# Substitutions in an antibody Fv designed against an HPr domain-containing protein

The starting design was an antibody Fv modelled against a largely helical face of an HPr domain-containing protein from Lachnospiraceae.

Target sequence: METVKISIPDSEAVNDFVNKTSSFSFDLNLGRGSRIVDAKSFLGVLFLGIGNVCDLSAPKEYMHLVEEKLGEYVVKSASKAS

Starting design: VH: EVQLVESGGGLVQPGGSLRLSCAASGFTSGPPLFNWVRQAPGKGLEWVSYILTPGGIIYYADSVKGRFTISRDNAKNSLYLQMNSLRAEDTAVYYCARIELGDDVAGVREHWGQGTLVTVSS VL: DIQLTQSPSSLSASVGDRVTITCQASQDVNIQLNWYQQKPGKAPKLLIYDARYLVTGVPSRFSGSGSGTDFTFTISSLQPEDIATYYCQQTNINSPFTFGGGTKVEIK

Co-folded model of the target and the binder:
């Protein structure tokens, strides 16, 4: 599993984010501190993600698809530092 | 433990006003989604309004829009429903409900109050 | 508003039976659909959120599936304590929510 830092600014962005994560055939997780939710769960992403930088986890072999599809949510400076 | 206690229900004439309160305790972190849901006697559930905090996103059912106002007082841990221009069809048990993120394991939790009866009758 | 049509409106089944309830949305709601249980005189209880995720502590005999407009709620083996009315609810954030009409489940 690899991680990338992401930021979801508001509840409208959650709809777009989950629509995109739901299109993947592989599992994705969203984390902040000790809390982890399924990145395909609308309520999970809504409650964990808004207003915070979170860790989006996916299998290493698929991370390029994640960054391509969800690039607008990727925190560039944090992504570069990892 | 999260507890929700509704109050402020009662008998009111058509055109009158009531203010419902929902006192909440035992909050966990994260942006909660608060709802008011009502149920007329012998009928199904009807969603009334929600407030998502922070950010103050508020929506109303068409049947109450313009007459009801949802609000929250963070200092008092309370949710309110101001109900104006009440009609007979507003007669129902009114519940407050809160959806939040559960424990460290993925999932959500929901909590409901006991309900408070509003009767609109002349 | 998004309208939800539940089927059936009522059913009777024996203990141990598989019970299936459907909910059809008038518009695509993706997975933003919840299932509630309500026993007489009690507040509703959330069983399933986002179409298929089981709330912590809810028995595994309850399940949900579907996306878009067609959703299914299943009790794999009906128990006496499952006598209740079940509601679907769509929760498309940034729009009004709505409930289905409910399905009353009774034991034969």
């Amino acid at each position: 599993m690899e991680t990338v830092k992401i930021s979801i600014p508001d509840s409208e962005a959650v709809n777009d984010f989950v629509n995109k994560t739901s299109s993947f055939s592989f599992d994705l997780n969203l984390g902040r501190g000790s809390r982890i939710v399924d990145a395909k769960s609308f309520l999970g992403v809504l409650f964990l993600g808004i207003g915070n930088v979170c860790d989006l986890s996916a299998p290493k072999e698929y991370m390029h698809l994640v960054e391509e599809k969800l690039g607008e949510y990727v925190v560039k400076s944090a992504s570069k530092a990892s | 433990e999260v507890q929700l206690v509704e109050s402020g229900g009662g008998l009111v004439q058509p055109g009158g006003s009531l203010r419902l309160s929902c006192a909440a305790s035992g909050f966990t972190s994260g942006p909660p989604l608060f709802n008011w849901v009502r149920q007329a006697p012998g009928k199904g559930l009807e969603w009334v309004s929600y407030i998502l905090t922070p950010g103050g996103i508020i929506y109303y059912a068409d049947s109450v829009k313009g007459r009801f106002t949802i609000s929250r007082d963070n200092a008092k841990n309370s949710l309110y429903l101001q109900m104006n221009s009440l009609r007979a069809e507003d007669t129902a048990v009114y519940y407050c409900a809160r959806i939040e993120l559960g424990d460290d394991v993925a999932g959500v939790r929901e909590h409901w109050g006991q309900g408070t009866l509003v009767t609109v009758s002349s | 508003d998004i309208q939800l049509t539940q089927s059936p409106s009522s059913l009777s089944a024996s203990v141990g039976d598989r019970v299936t309830i459907t909910c059809q949305a008038s518009q695509d709601v993706n997975i933003q659909l919840n299932w509630y249980q309500q026993k007489p005189g009690k507040a509703p209880k959330l069983l399933i959120y986002d179409a298929r995720y089981l709330v912590t502590g809810v028995p595994s005999r309850f399940s949900g599936s579907g996306s878009g407009t067609d959703f299914t709620f299943t009790i794999s083996s009906l128990q006496p304590e499952d006598i209740a009315t079940y509601y679907c609810q769509q929760t498309n954030i940034n729009s009004p929510f709505t409930f289905g009409g409910g399905t009353k489940v009774e034991i034969k």

All structures and effects on binding were computed, not measured. Residues are numbered sequentially along each chain, not by an antibody scheme.

The Fv sat over a hydrophobic target helix bearing F42, L43, L46, F47 and L48. Heavy-chain P31, L33, I99, L101 and V108 gathered around target F47, while light-chain Q32, Y49 and I93 together covered target F42, L43 and L46. Polar contacts bordered this patch: light-chain N30, Q32, D50, Y53 and N94 hydrogen-bonded to target N19, N15, S41, D38 and S11, respectively. Each trial was compared with the baseline, meaning the best design up to that point.

## 1. Heavy-chain D104Y

The heavy-chain substitution D104Y, in CDR-H3, performed about as well as the starting design in silico and was not kept. The aspartate had only grazed target S34, R35 and I36, and the tyrosine grazed S34 alone. Neither side chain appeared engaged enough for its charge or size to matter.

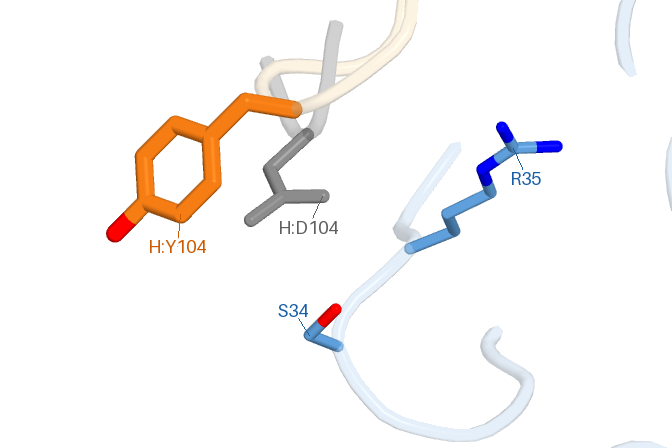
Heavy-chain D104Y, with the old side chain in gray, the new one in orange, and target S34 and R35 in blue. Only one of the repeated predictions is pictured each time, with dashes for its possible hydrogen bonds; a bond that most other predictions lack is treated as absent in the text.

## 2. Light-chain I31T

The calculation favored light-chain I31T, in CDR-L1, and this design became the baseline. Both residues made only marginal contact with target K40 and F42, but neighboring light-chain N30 gained packing against F42. A smaller, more polar side chain at this edge may have let the loop settle closer to the target.

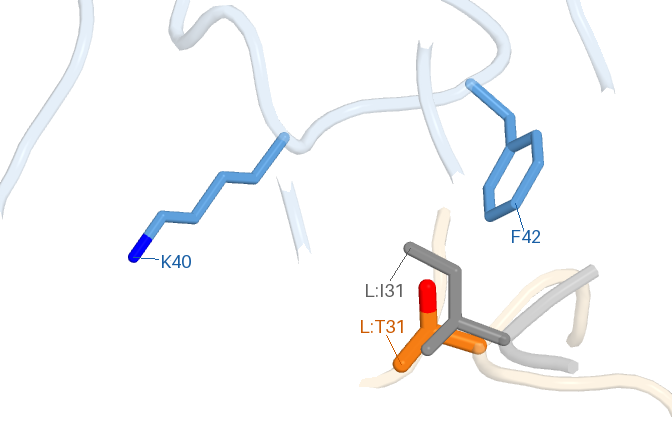
Light-chain I31T beside target K40 and F42.

## 3. Heavy-chain L101M

Heavy-chain L101M, in CDR-H3, underperformed the baseline in silico. Leucine had rested against target V37 and L48, and methionine reached R35 and F47 as well. The wider contact did not explain the result, although ordering a more flexible side chain may have carried a cost.

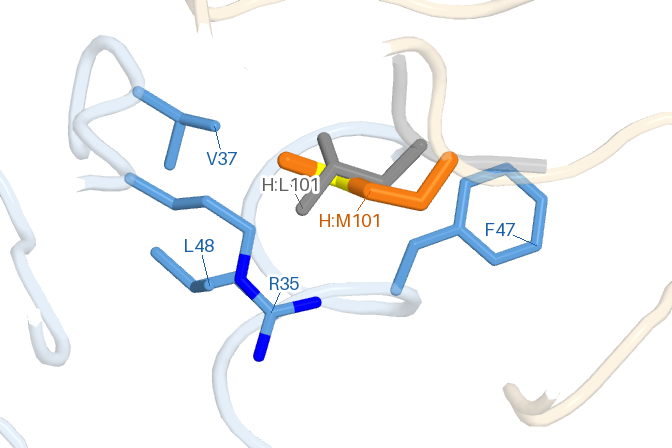
Heavy-chain L101M with target R35, V37, F47 and L48.

## 4. Light-chain T31R

Light-chain T31R was disfavored by the calculation, so threonine stayed. Arginine merely brushed target K40, and light-chain N30 lost its packing on target F42. A long, positively charged side chain probably suited the neighborhood of a lysine poorly and may have displaced the loop.

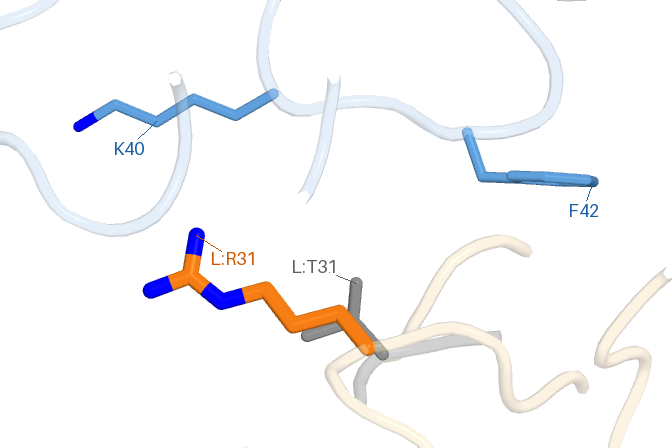
Light-chain T31R near target K40 and F42.

## 5. Heavy-chain L101I

With heavy-chain L101I, the computed outcome was essentially unchanged, and leucine was retained. Isoleucine kept the contact with target V37 but exchanged L48 for R35 and F47, while heavy-chain D103 gained a backbone hydrogen bond to target S34. The site seemed to accept either branched aliphatic residue, with gains and losses roughly cancelling.

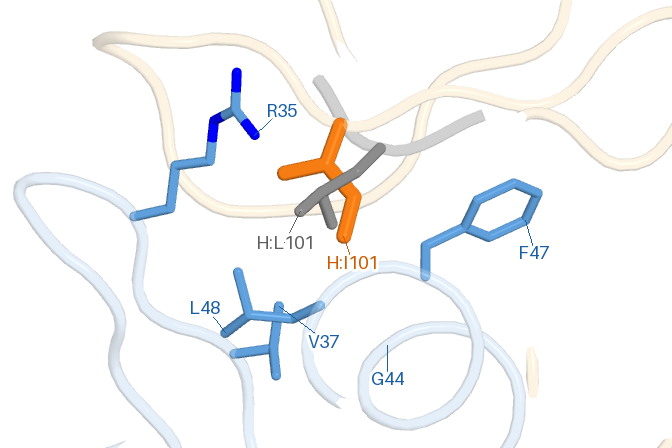
Heavy-chain L101I among target R35, V37, F47 and L48.

## 6. Light-chain N30Y

The calculation strongly disfavored light-chain N30Y, in CDR-L1. Asparagine had hydrogen-bonded to target N19 and packed against F42, linking two helices. No reliable binding arrangement was predicted for the variant, so the tyrosine's contacts could not be assessed. Its ring may have been too large to take over the role of a compact amide.

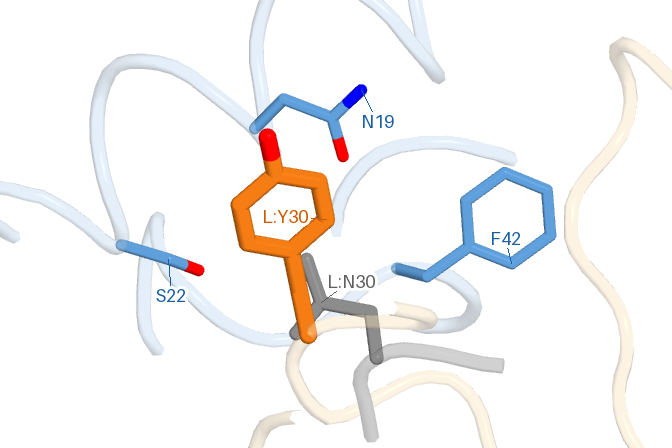
Light-chain N30Y with target N19, S22 and F42.

## 7. Light-chain D50V

Light-chain D50V, in CDR-L2, fell far below the baseline in silico. Aspartate had nestled against target S41, F42 and L43, hydrogen-bonding to S41 and to the backbone of the other two. F42 and L43 begin a helix, where exposed backbone NH groups are natural partners for a carboxylate. The valine side chain cannot accept hydrogen bonds, which plausibly explains why this variant could not be placed on the target with confidence.

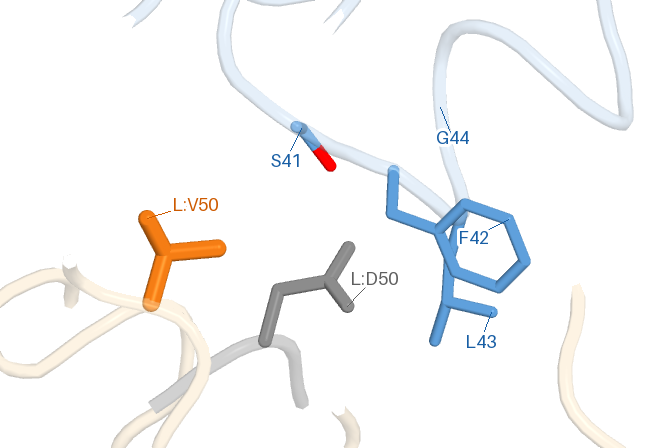
Light-chain D50V with target S41, F42, L43 and G44.

## 8. Heavy-chain L101F

Heavy-chain L101F underperformed by a wide margin in silico. Phenylalanine lost leucine's contact with target L48 and lay against R35, V37 and F47. The tolerated isoleucine had the same partners, so these alone did not account for the drop. Shape was a likelier cause, with a broad, rigid ring fitting poorly between the target's strand and helix.

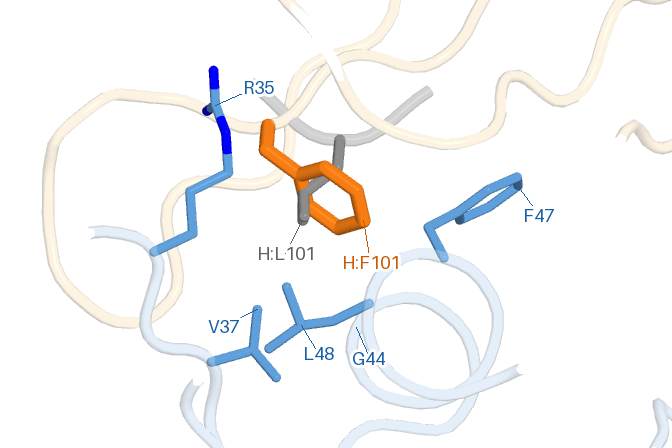
Heavy-chain L101F among target R35, V37, F47 and L48.

## 9. Light-chain Y49F

The light-chain framework substitution Y49F was disfavored by the calculation. Both rings packed against target L43, but heavy-chain L101 lost contact with target V37, and heavy-chain D103 lost a salt bridge to target R35. The tyrosine hydroxyl may therefore have helped indirectly, by positioning CDR-H3.

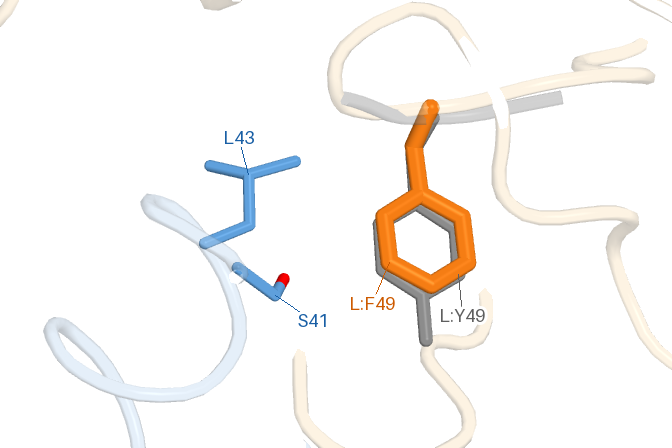
Light-chain Y49F beside target S41 and L43.

## 10. Light-chain T31K

In silico, light-chain T31K underperformed the baseline. Threonine's glancing contacts with target K40 and F42 gave way to no persistent contact at all. As with arginine, the result suggested that length and positive charge were unhelpful near target K40.

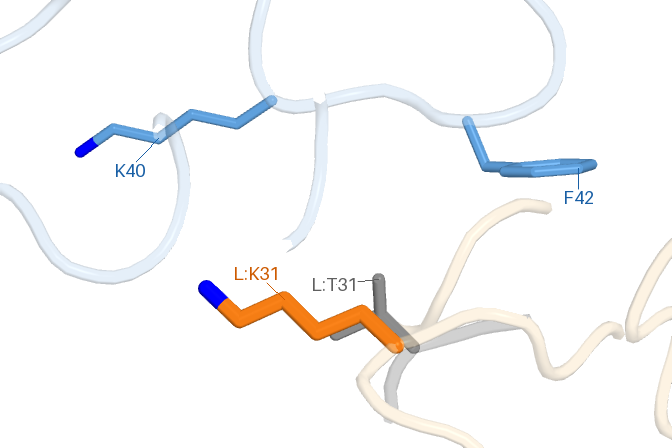
Light-chain T31K with target K40 and F42.

## 11. Light-chain D50Q

Light-chain D50Q was heavily disfavored by the calculation. Glutamine only skimmed target K40 and S41, making none of aspartate's hydrogen bonds. The losses spread to three other pairs: heavy-chain L101 with target L48, heavy-chain D103 with target R35, and light-chain N30 with target F42. Taken with D50V, this implied that polarity alone was insufficient and that the start of the helix preferred a short, negatively charged acceptor.

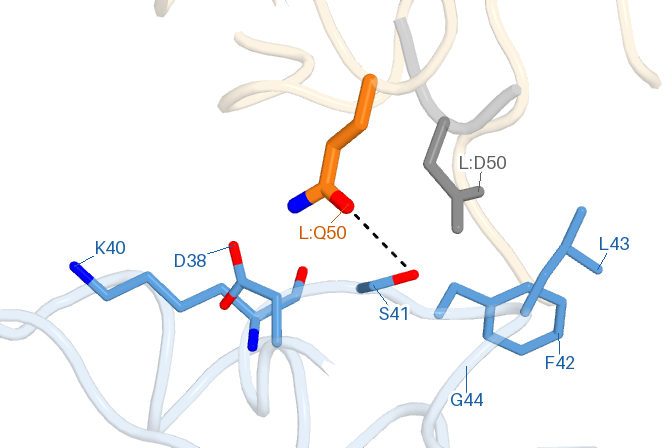
Light-chain D50Q with target K40, S41, F42 and L43.

## 12. Heavy-chain G55D

Heavy-chain G55D, in CDR-H2, outperformed the baseline in silico and was carried forward. Glycine had made no stable contact, whereas aspartate hydrogen-bonded to both the side chain and backbone of target S11. That serine lies at the start of another helix, probably also a good setting for a carboxylate. Elsewhere, light-chain Q32 regained its hydrogen bond to target N15, and heavy-chain L101 lost contact with target V37.

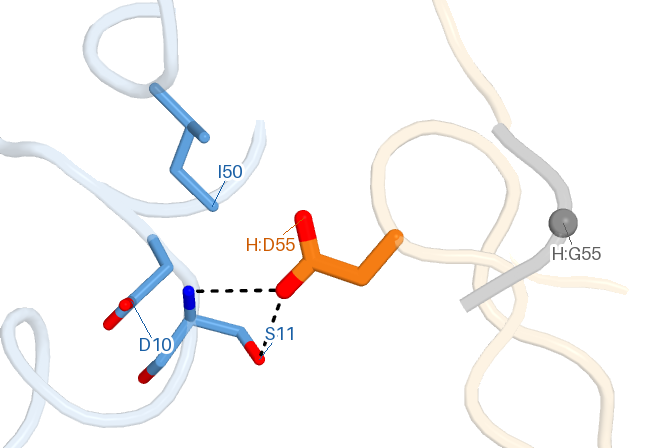
Heavy-chain G55D near target D10, S11 and I50, with the old binder superimposed on the new pose.

## 13. Heavy-chain P54Y

The calculation favored heavy-chain P54Y, also in CDR-H2, and it joined the baseline. Proline had scarcely reached target I50, but tyrosine lay against both I50 and G51. Glycine leaves its backbone accessible, so this loop likely offered a good surface for a flat ring. Heavy-chain L101 recovered its contact with target V37, while heavy-chain S29 lost a hydrogen bond to target R35.

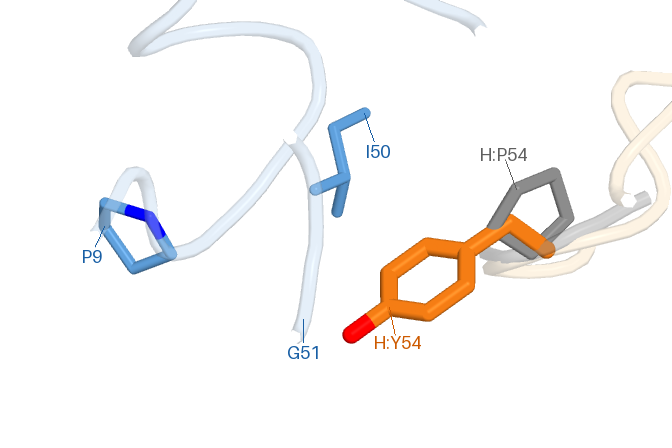
Heavy-chain P54Y with target P9, I50 and G51.

## 14. Light-chain Y53T

Light-chain Y53T, in CDR-L2, greatly underperformed in silico. Tyrosine had hydrogen-bonded to target D38 and packed against D38 and S41. Threonine, apparently too short to span the gap, held no lasting contact. Added packing between heavy-chain L101 and target F47 did not compensate.

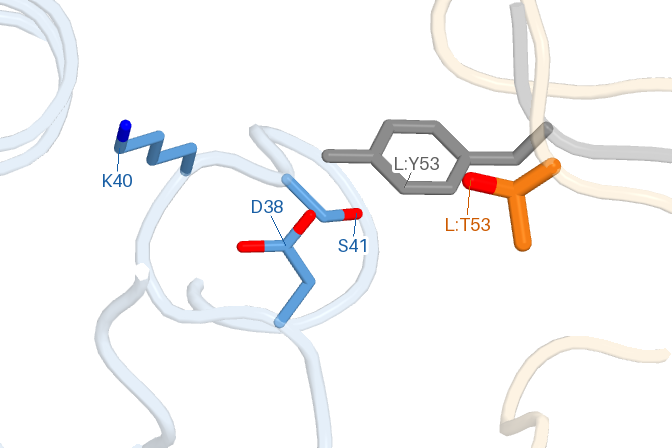
Light-chain Y53T with target D38, K40 and S41.

## 15. Heavy-chain I99L

Heavy-chain I99L, in CDR-H3, was favored by the calculation and entered the baseline. Isoleucine had packed only against target F47, whereas leucine engaged L43 too. Moving the branch point one carbon outward seemed to improve the fit to the hydrophobic helix without adding volume. Heavy-chain L101 also gained contact with target F47, and light-chain R52 formed a salt bridge with target D38.

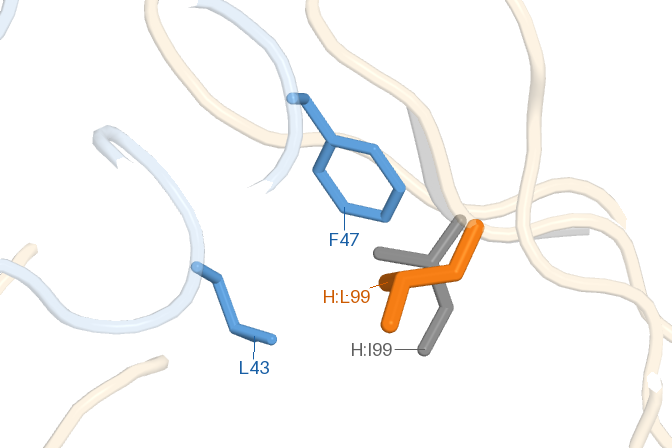
Heavy-chain I99L beside target L43 and F47.

## 16. Light-chain I93P

The calculation sharply disfavored light-chain I93P, in CDR-L3. Isoleucine had spanned target F42 and L46, but proline reached only F42. Light-chain N30 also lost its packing on F42, and light-chain R52 its salt bridge to target D38. Besides covering less hydrophobic surface, proline may have distorted the loop by constraining its backbone.

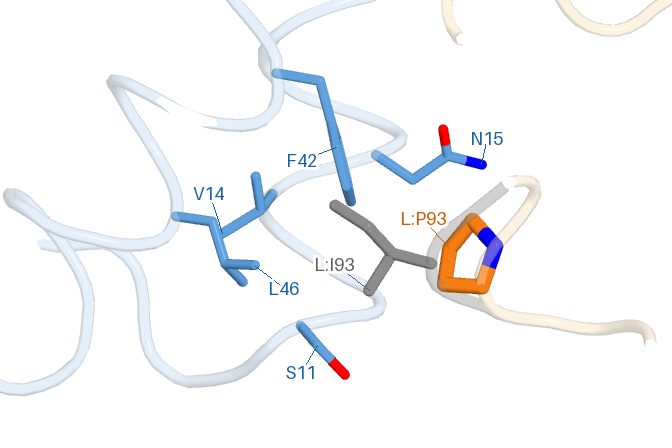
Light-chain I93P with target S11, V14, N15, F42 and L46.

## 17. Light-chain N30R

Light-chain N30R underperformed the baseline in silico and was not kept. Arginine hydrogen-bonded to target N15, replacing asparagine's bond to N19 and its packing on F42, and heavy-chain L101 lost contact with target V37. Together with N30Y, this suggested that a small polar residue fitted here better than a large one.

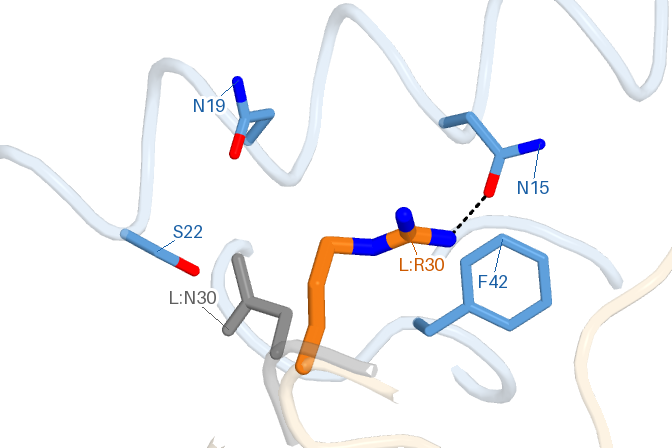
Light-chain N30R with target N15, N19, S22 and F42.

## The resulting design

The best design combined light-chain I31T with heavy-chain P54Y, G55D and I99L. It far outperformed the starting design in silico, and its interface was predicted with confidence.

Final design: VH: EVQLVESGGGLVQPGGSLRLSCAASGFTSGPPLFNWVRQAPGKGLEWVSYILTYDGIIYYADSVKGRFTISRDNAKNSLYLQMNSLRAEDTAVYYCARLELGDDVAGVREHWGQGTLVTVSS VL: DIQLTQSPSSLSASVGDRVTITCQASQDVNTQLNWYQQKPGKAPKLLIYDARYLVTGVPSRFSGSGSGTDFTFTISSLQPEDIATYYCQQTNINSPFTFGGGTKVEIK

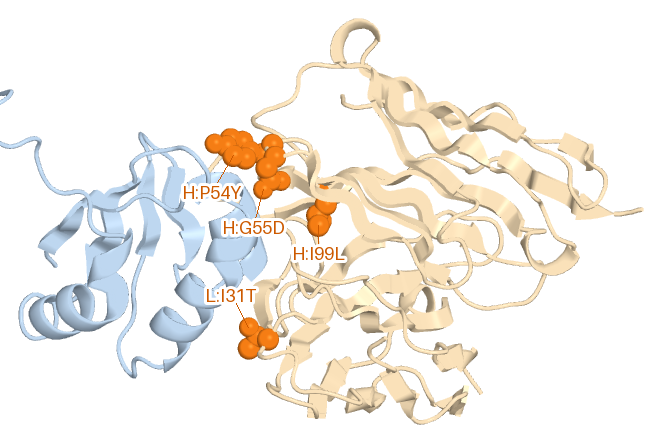
The whole final complex, with the target in pale blue, the binder in pale orange, and side chains that differ from the start as orange spheres.

## What the predictions favored for this target

At the center, the predictions favored branched aliphatic side chains against the target's hydrophobic helix. Heavy-chain L99 and V108 covered target L43 and F47, light-chain I93 covered target F42 and L46, and heavy-chain position 101 accepted leucine or isoleucine between helix and strand.

Around that core, they favored an aspartate at the start of each contacted helix: light-chain D50 at target S41 to L43, and heavy-chain D55 at target S11. Tyrosines suited the flanks, with light-chain Y53 reaching target D38, light-chain Y49 resting on target L43, and heavy-chain Y54 covering target I50 and G51. Compact polar residues did best at light-chain positions 30 and 31.

The calculations argued most strongly against valine or glutamine at light-chain 50, a shortened side chain at light-chain 53, proline at light-chain 93, and aromatic rings at light-chain 30 or heavy-chain 101. They also disfavored long basic residues at light-chain 30 and 31, removal of the light-chain Y49 hydroxyl, and methionine at heavy-chain 101, where touching more target residues did not improve predicted binding.